# Editing a minibinder against a HicB family protein

The starting design was a 74-residue minibinder that set two helices, a pair of strands and nearby loops against a HicB family protein from Pseudomonadota. None of these binders was made or assayed; all structures and binding outcomes are predictions.

Target sequence: MAGGEMDIDGFKATVAFDPEIGLFRGEFLGIGGGGDFYAASEEELEREGRLSLRTYLELCAENGIDPRSREPGTPGAGGT

Starting design: HRYVTKEEFLRELKRVAKKYGRDKVLLVLKLVREKYGPIPVMPDPKTGEWIIEGPKGAVTEEEFREIIREAIRQ

In silico complex, binder last:
């Protein structure tokens, strides 16, 4: 069992090798999205995670969604 | 036109990996990125379920099946 965390632009993600897929898999913590990201190496995984995060942040801005402090499956609760 | 959920996406990647190997999974991921852009997970406003959505749209079940078929055909 391999597990860990990485920090991508101030956002934390879990990192583990997924033997069913044969790839490393990352998943962001404490945000309402950002998506899982996959790569064949840890070096590539960070690059993939940064791309996923930047895309998520852009989509959040376009949709008026606060990217932080939300549970998955709970769209923005407060828009002030 | 039903969108692929996060859970369905992962399930299908595992199926592709099991039957065709990880190189085909990498190709599926590459094709999805090419068609939809870098892929985050966003909530579907109608269902509240997390779907695979990129800057160029959300992944439908039909298009995901076509992408998988293309990757396998390689």
């Amino acid at each position: 069992m391999a597990g860990g965390e990485m920090d991508i632009d101030g956002f934390k993600a879990t990192v583990a090798f997924d033997p069913e897929i044969g790839l490393f898999r990352g998943e962001f913590l404490g945000i309402g999205g950002g998506g899982d990201f996959y790569a064949a190496s840890e070096e590539e995984l960070e690059r993939e995670g940064r791309l996923s995060l930047r895309t998520y942040l852009e989509l959040c801005a376009e949709n008026g969604i606060d990217p932080r402090s939300r549970e998955p499956g709970t769209p923005g609760a407060g828009g002030t | 036109h039903r969108y692929v959920t996060k859970e369905e996406f992962l399930r299908e990647l595992k199926r592709v990996a099991k039957k065709y190997g990880r190189d085909k999974v990498l190709l599926v991921l590459k094709l999805v990125r090419e068609k939809y852009g870098p892929i985050p997970v966003m909530p579907d406003p109608k269902t509240g379920e997390w779907i695979i959505e990129g800057p160029k749209g959300a992944v439908t079940e039909e298009e995901f099946r076509e992408i998988i078929r293309e990757a396998i055909r390689q």

The binder's helices 1 and 2 covered target I21, L23 and Y38, with salt bridges to target E20, E27, D36 and E48. Its strand 1 lay against the target's glycine-rich loop, G32 to G35, and the helix bearing T55, Y56 and L59. Each step was compared with the best design so far, called the reference, and its edits were kept only where stated.

## Step 1: I39H and M42L

Binder loop residue I39 grazed target S52, while M42, on strand 1, rested against target Y56 and L59. The variant was predicted to bind about as well as the reference. H39 still grazed the serine and L42 kept only the tyrosine, suggesting that the reach to target L59 was dispensable.

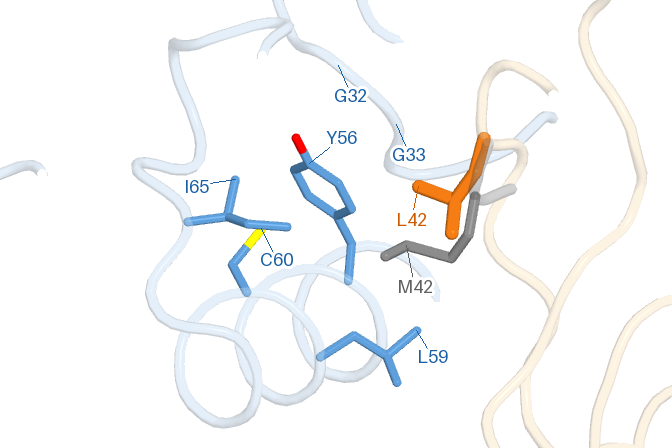
M42L, with the old side chain gray, the new one orange, and target residues including Y56 and L59 blue. The close-ups each come from a single predicted structure, whose polar contacts are dashed; only those that persist from model to model count as bonds in the text.

## Step 2: A17V and L26G

A17, on binder helix 1, touched target I21, and L26, on helix 2, touched target L23. The computed binding call was a loss. No reliable pose emerged, so contacts could not explain it. Crowding by valine or a helix loosened by glycine could have been responsible.

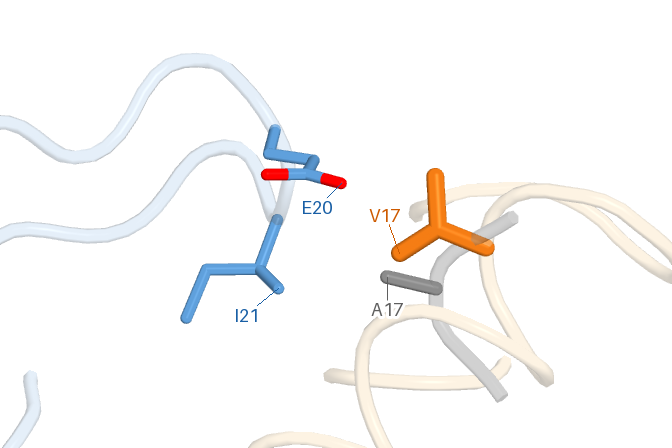
A17V beside target E20 and I21.

## Step 3: V25G and R33V

On binder helix 2, V25 leaned on target I21 and R33 formed a salt bridge with target E48. In the variant, predicted recognition of the target was far poorer. The binder could not be placed with confidence. Losing a nonpolar contact, a charge pair or helix stability may each have contributed.

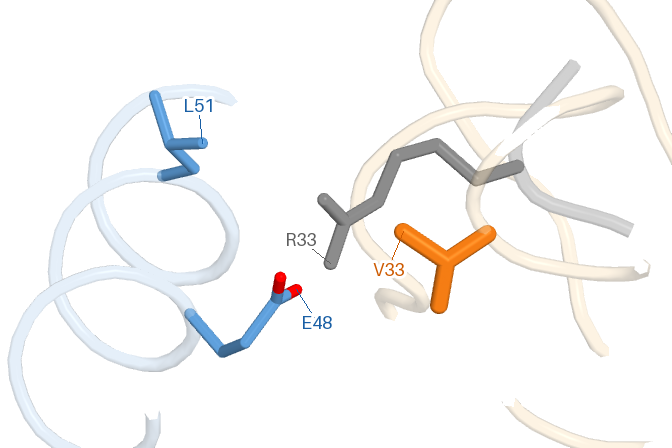
R33V beside target E48 and L51.

## Step 4: W50E

W50, on binder strand 2, lay over target G32, G33 and P72. Computationally, the binder carrying W50E bound comparably to the reference. The glutamate found no lasting partner, so the large ring had apparently added little.

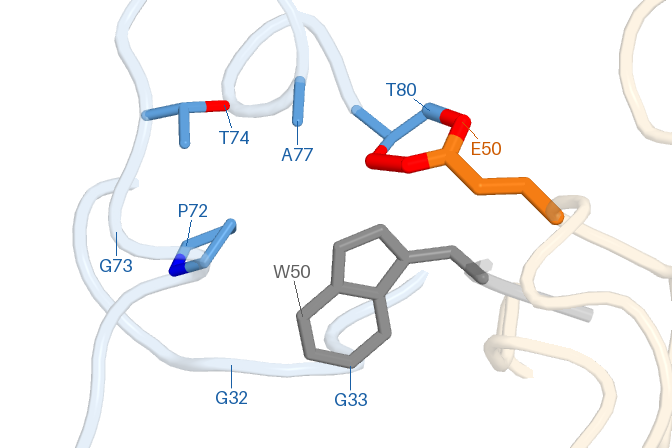
W50E with target residues including G32, G33 and P72.

## Step 5: H1P

H1, at the binder's amino terminus, had no persistent contact with the target. The edit left predicted affinity essentially unchanged. Proline also stayed clear of the interface, which probably explained the indifference.

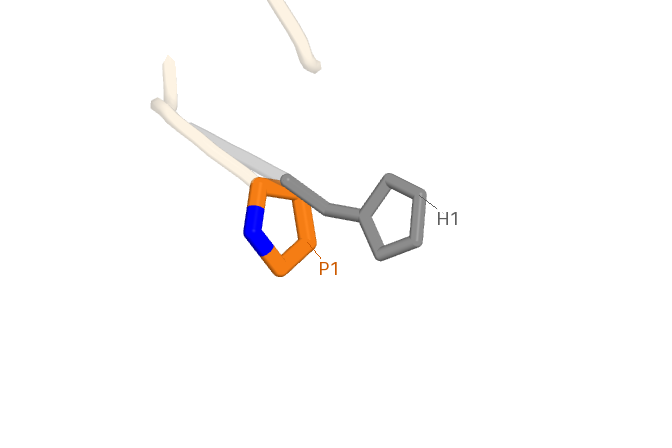
H1P, with no target residue near enough to draw.

## Step 6: K6R and R22D

K6, on binder helix 1, formed salt bridges with target E27 and D36. R22, on helix 2, touched target G22 and hydrogen-bonded to its backbone. The variant was expected to bind about as avidly as the reference.

Binder R6 kept the bridges and lay against target E27, but approached the like charge of target R25. Binder D22 touched the glycine without the hydrogen bond, and V25 left target I21. These changes were presumably small or offsetting.

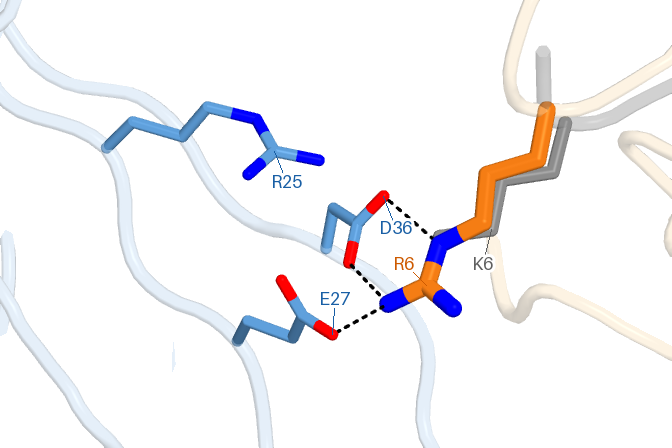
K6R among target R25, E27 and D36.

## Step 7: L13W

L13, on binder helix 1, sat against target Y38. The modelled call for tryptophan was a loss of binding. There was no trustworthy pose to inspect, though the double ring may have been too bulky for the site.

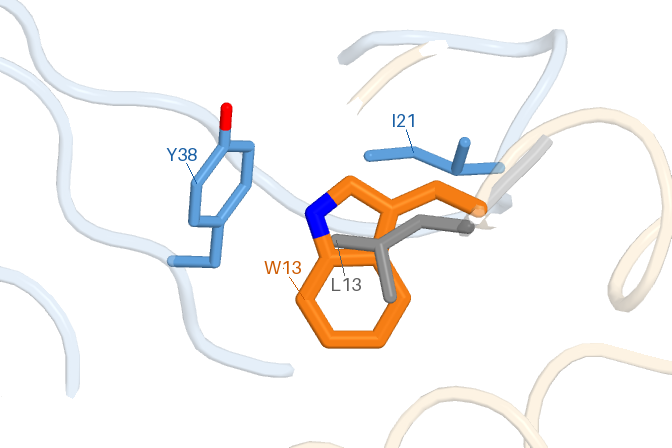
L13W beside target I21 and Y38.

## Step 8: L10M and L13S

Both leucines met target Y38 from binder helix 1. Predicted recognition of the target remained intact. M10 only brushed target R25, D36 and Y38, and S13 brushed target I21. New contacts, from binder R22 to target L23 and binder P43 to target I65, may have compensated for the looser fit.

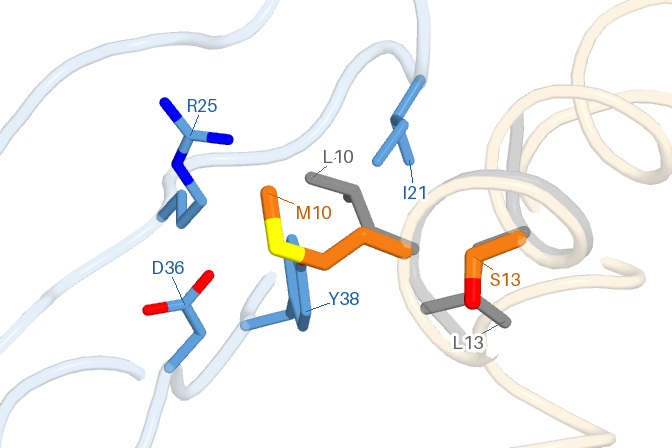
L10M and L13S near target I21, R25, D36 and Y38.

## Step 9: L27A and P40A

L27, on binder helix 2, had no stable target contact, whereas P40, on strand 1, nestled among target G34, T55, Y56 and L59. Computationally, this variant bound far more favorably than the reference. Both edits were carried forward in the new reference.

A27 remained off the interface, and A40 touched only target T55 and Y56. The backbones of binder P38 and I39 gained hydrogen bonds to target T55 and S52, respectively, and binder F9 reached target Y38. Binder K6 lost its bridge to target D36, while V25 and V41 slipped off target I21 and G35. Removing the rigid proline may have let the neighboring backbone settle against the target helix, but neither edit was tried alone.

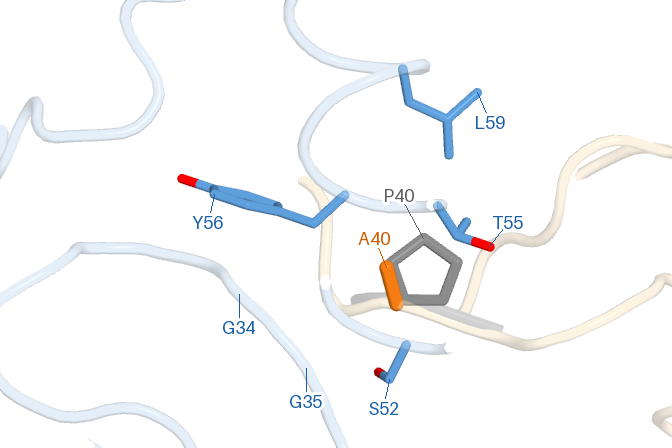
P40A among target G34, G35, S52, T55, Y56 and L59.

## Step 10: K14R

K14, on binder helix 1, lay along target E20 and I21 and formed a salt bridge with the glutamate. Arginine kept predicted affinity about the same. It preserved those contacts and added a bridge to target D18, while binder V25 regained target I21. The extra pairing may have barely repaid the cost of drawing charges out of water.

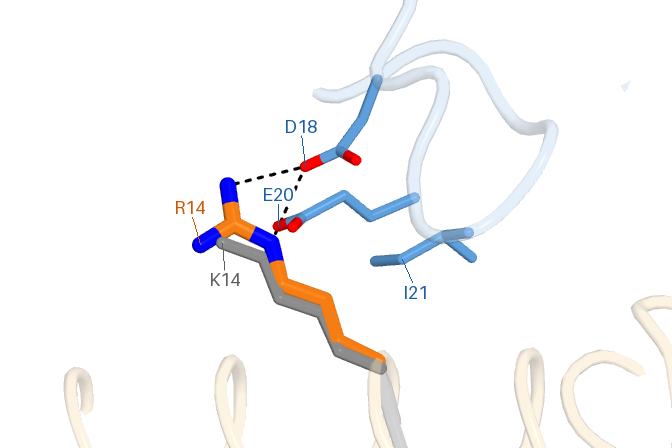
K14R beside target D18, E20 and I21.

## Step 11: L29A

L29, on binder helix 2, pressed against target Y38. The variant was predicted to bind less avidly than the reference. Alanine fell short of the target, and binder F9 also left the tyrosine, while V41 left target G33. Binder L10 and V25 gained contacts with target Y38 and I21, apparently too little to replace the leucine's nonpolar cover.

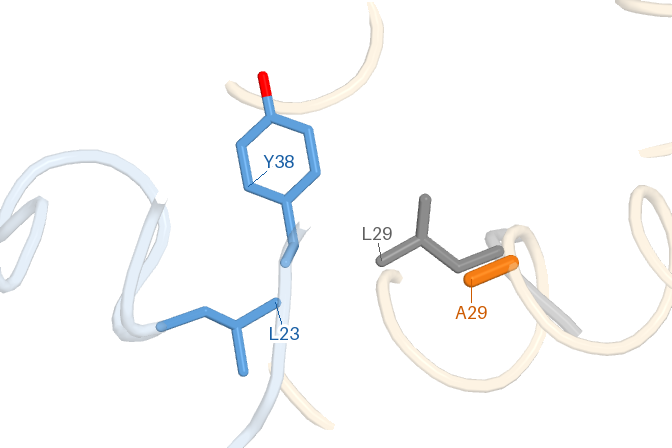
L29A near target L23 and Y38.

## Step 12: R33F and E53Q

Binder R33 paired with target E48, and E53, on strand 2, touched target L59. The predicted binding call was a loss. F33 merely skimmed target L51, Q53 kept its contact, and binder V25 regained target I21. The missing salt bridge was the likelier cause, consistent with step 3, although neither step isolated it.

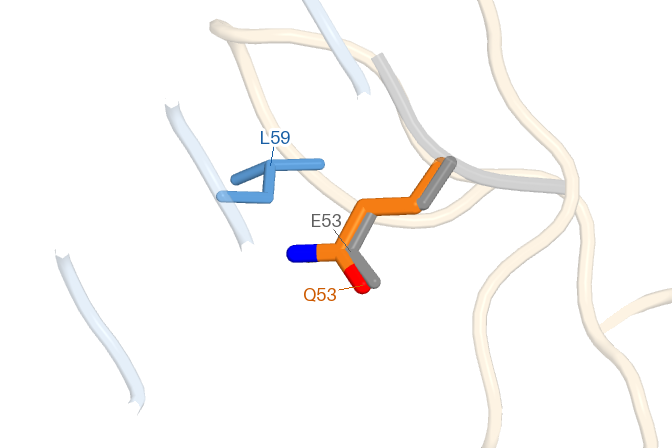
E53Q beside target L59.

## Step 13: K14N

Binder K14 still met target I21 and paired with target E20. With asparagine, modelled recognition was poorer. N14 kept only the isoleucine contact. Binder F9, M42 and P43 lost target Y38, C60 and I65, respectively, though V41 gained target G35. Since arginine had been tolerated, this position seemed to need length and positive charge.

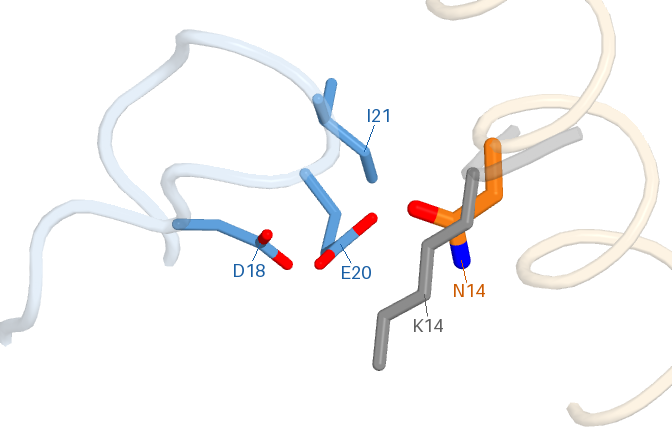
N14, from the K14N edit, near target D18, E20 and I21.

## Step 14: L13F

Binder L13 still rested on target Y38. Computationally, the phenylalanine variant bound comparably to the reference. Its ring preserved that contact, suggesting room for a single ring; tryptophan was larger and had been tried on the earlier design.

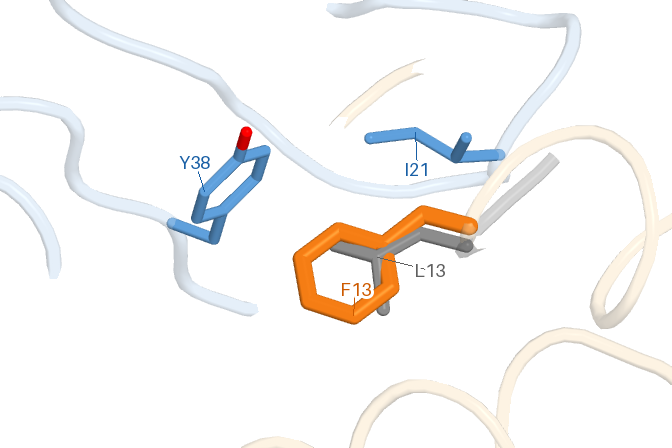
L13F beside target I21 and Y38.

## Step 15: L13H

Histidine next replaced the same binder leucine facing target Y38. This left expected affinity roughly unchanged. H13 made only glancing contact with target I21 and Y38, while binder V25 and V41 regained target I21 and G35. As with serine, contacts elsewhere may have made up the difference.

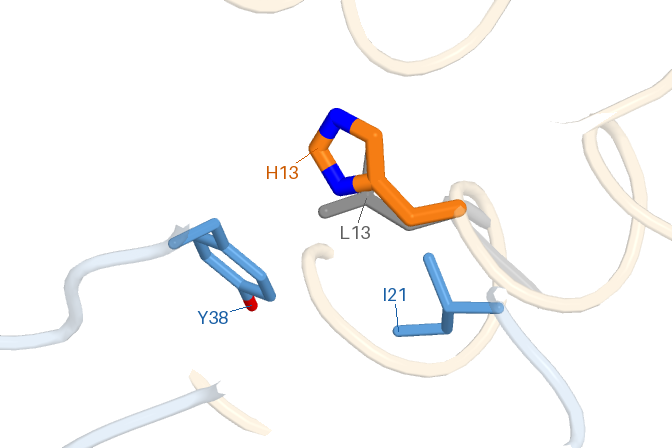
L13H beside target I21 and Y38.

## Step 16: A40T

A40, on binder strand 1, touched target T55 and Y56. The variant was predicted to bind more avidly than the reference, and it became the new reference.

Threonine kept those contacts and hydrogen-bonded to the target's S52 side chain and the backbone of its G35 and S52. Binder V41 gained a backbone-to-backbone hydrogen bond with target G35, while K6 and V25 recovered target D36 and I21. A small side chain bearing a hydroxyl probably suited a site lined with polar groups.

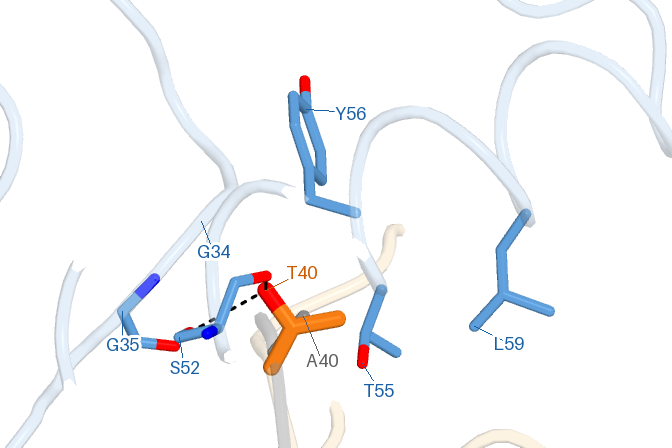
A40T among target G34, G35, S52, T55, Y56 and L59.

## Step 17: R22T and M42P

Binder R22 hydrogen-bonded to the backbone of target G22, and binder M42 lay against target Y56, L59 and C60. The computed binding call was a large loss.

T22 bonded instead to the backbone of target I21 and touched target G22 and L23, while P42 only grazed target G33 and Y56. Binder T40 lost its bonds to target G35 and the S52 side chain. Binder V25 left target L23, and K6 settled against target D36. Because positions 22 and 42 had tolerated other replacements, strand distortion by proline was a plausible, unisolated cause.

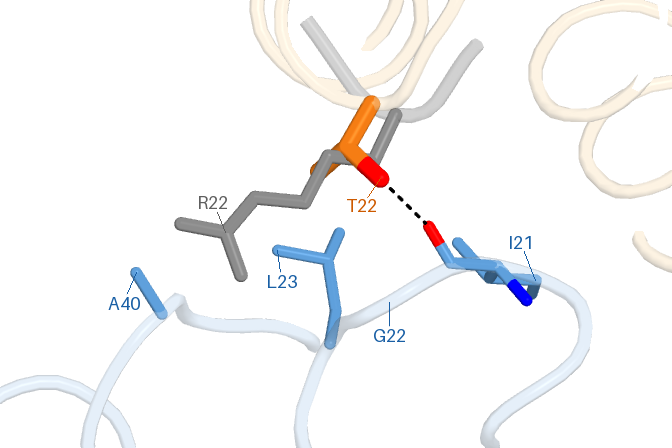
R22T near target I21, G22, L23 and A40.

## What this target wants from a binder

The best design carried L27A, P40A and A40T. It had a confidently modelled interface and was predicted to bind far better than the start.

Final design: HRYVTKEEFLRELKRVAKKYGRDKVLAVLKLVREKYGPITVMPDPKTGEWIIEGPKGAVTEEEFREIIREAIRQ

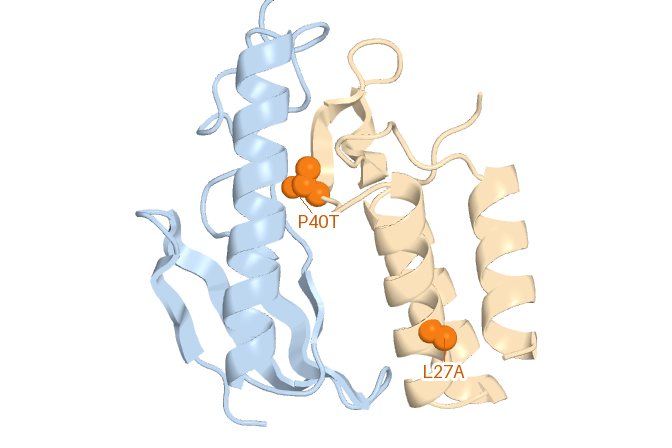
The final complex, with the target pale blue, the binder pale orange, and side chains that differ from the start as orange spheres.

The predictions favored a binder whose residues 38 to 41 hydrogen-bonded to the target's glycine-rich loop and its helix at S52 and T55, with threonine preferred over alanine at binder position 40. On the binder's helices, they favored leucine at 29 against target Y38, lysine or arginine at 14 beside target E20, and probably arginine at 33 opposite target E48.

Binder positions 1 and 50 tolerated the replacements tried, and 13 accepted several side chains but not tryptophan. The predictions also argued against shortening 14 or 29 and, on the weaker evidence of paired edits, against glycine on helix 2's contact face or proline at 40 or 42.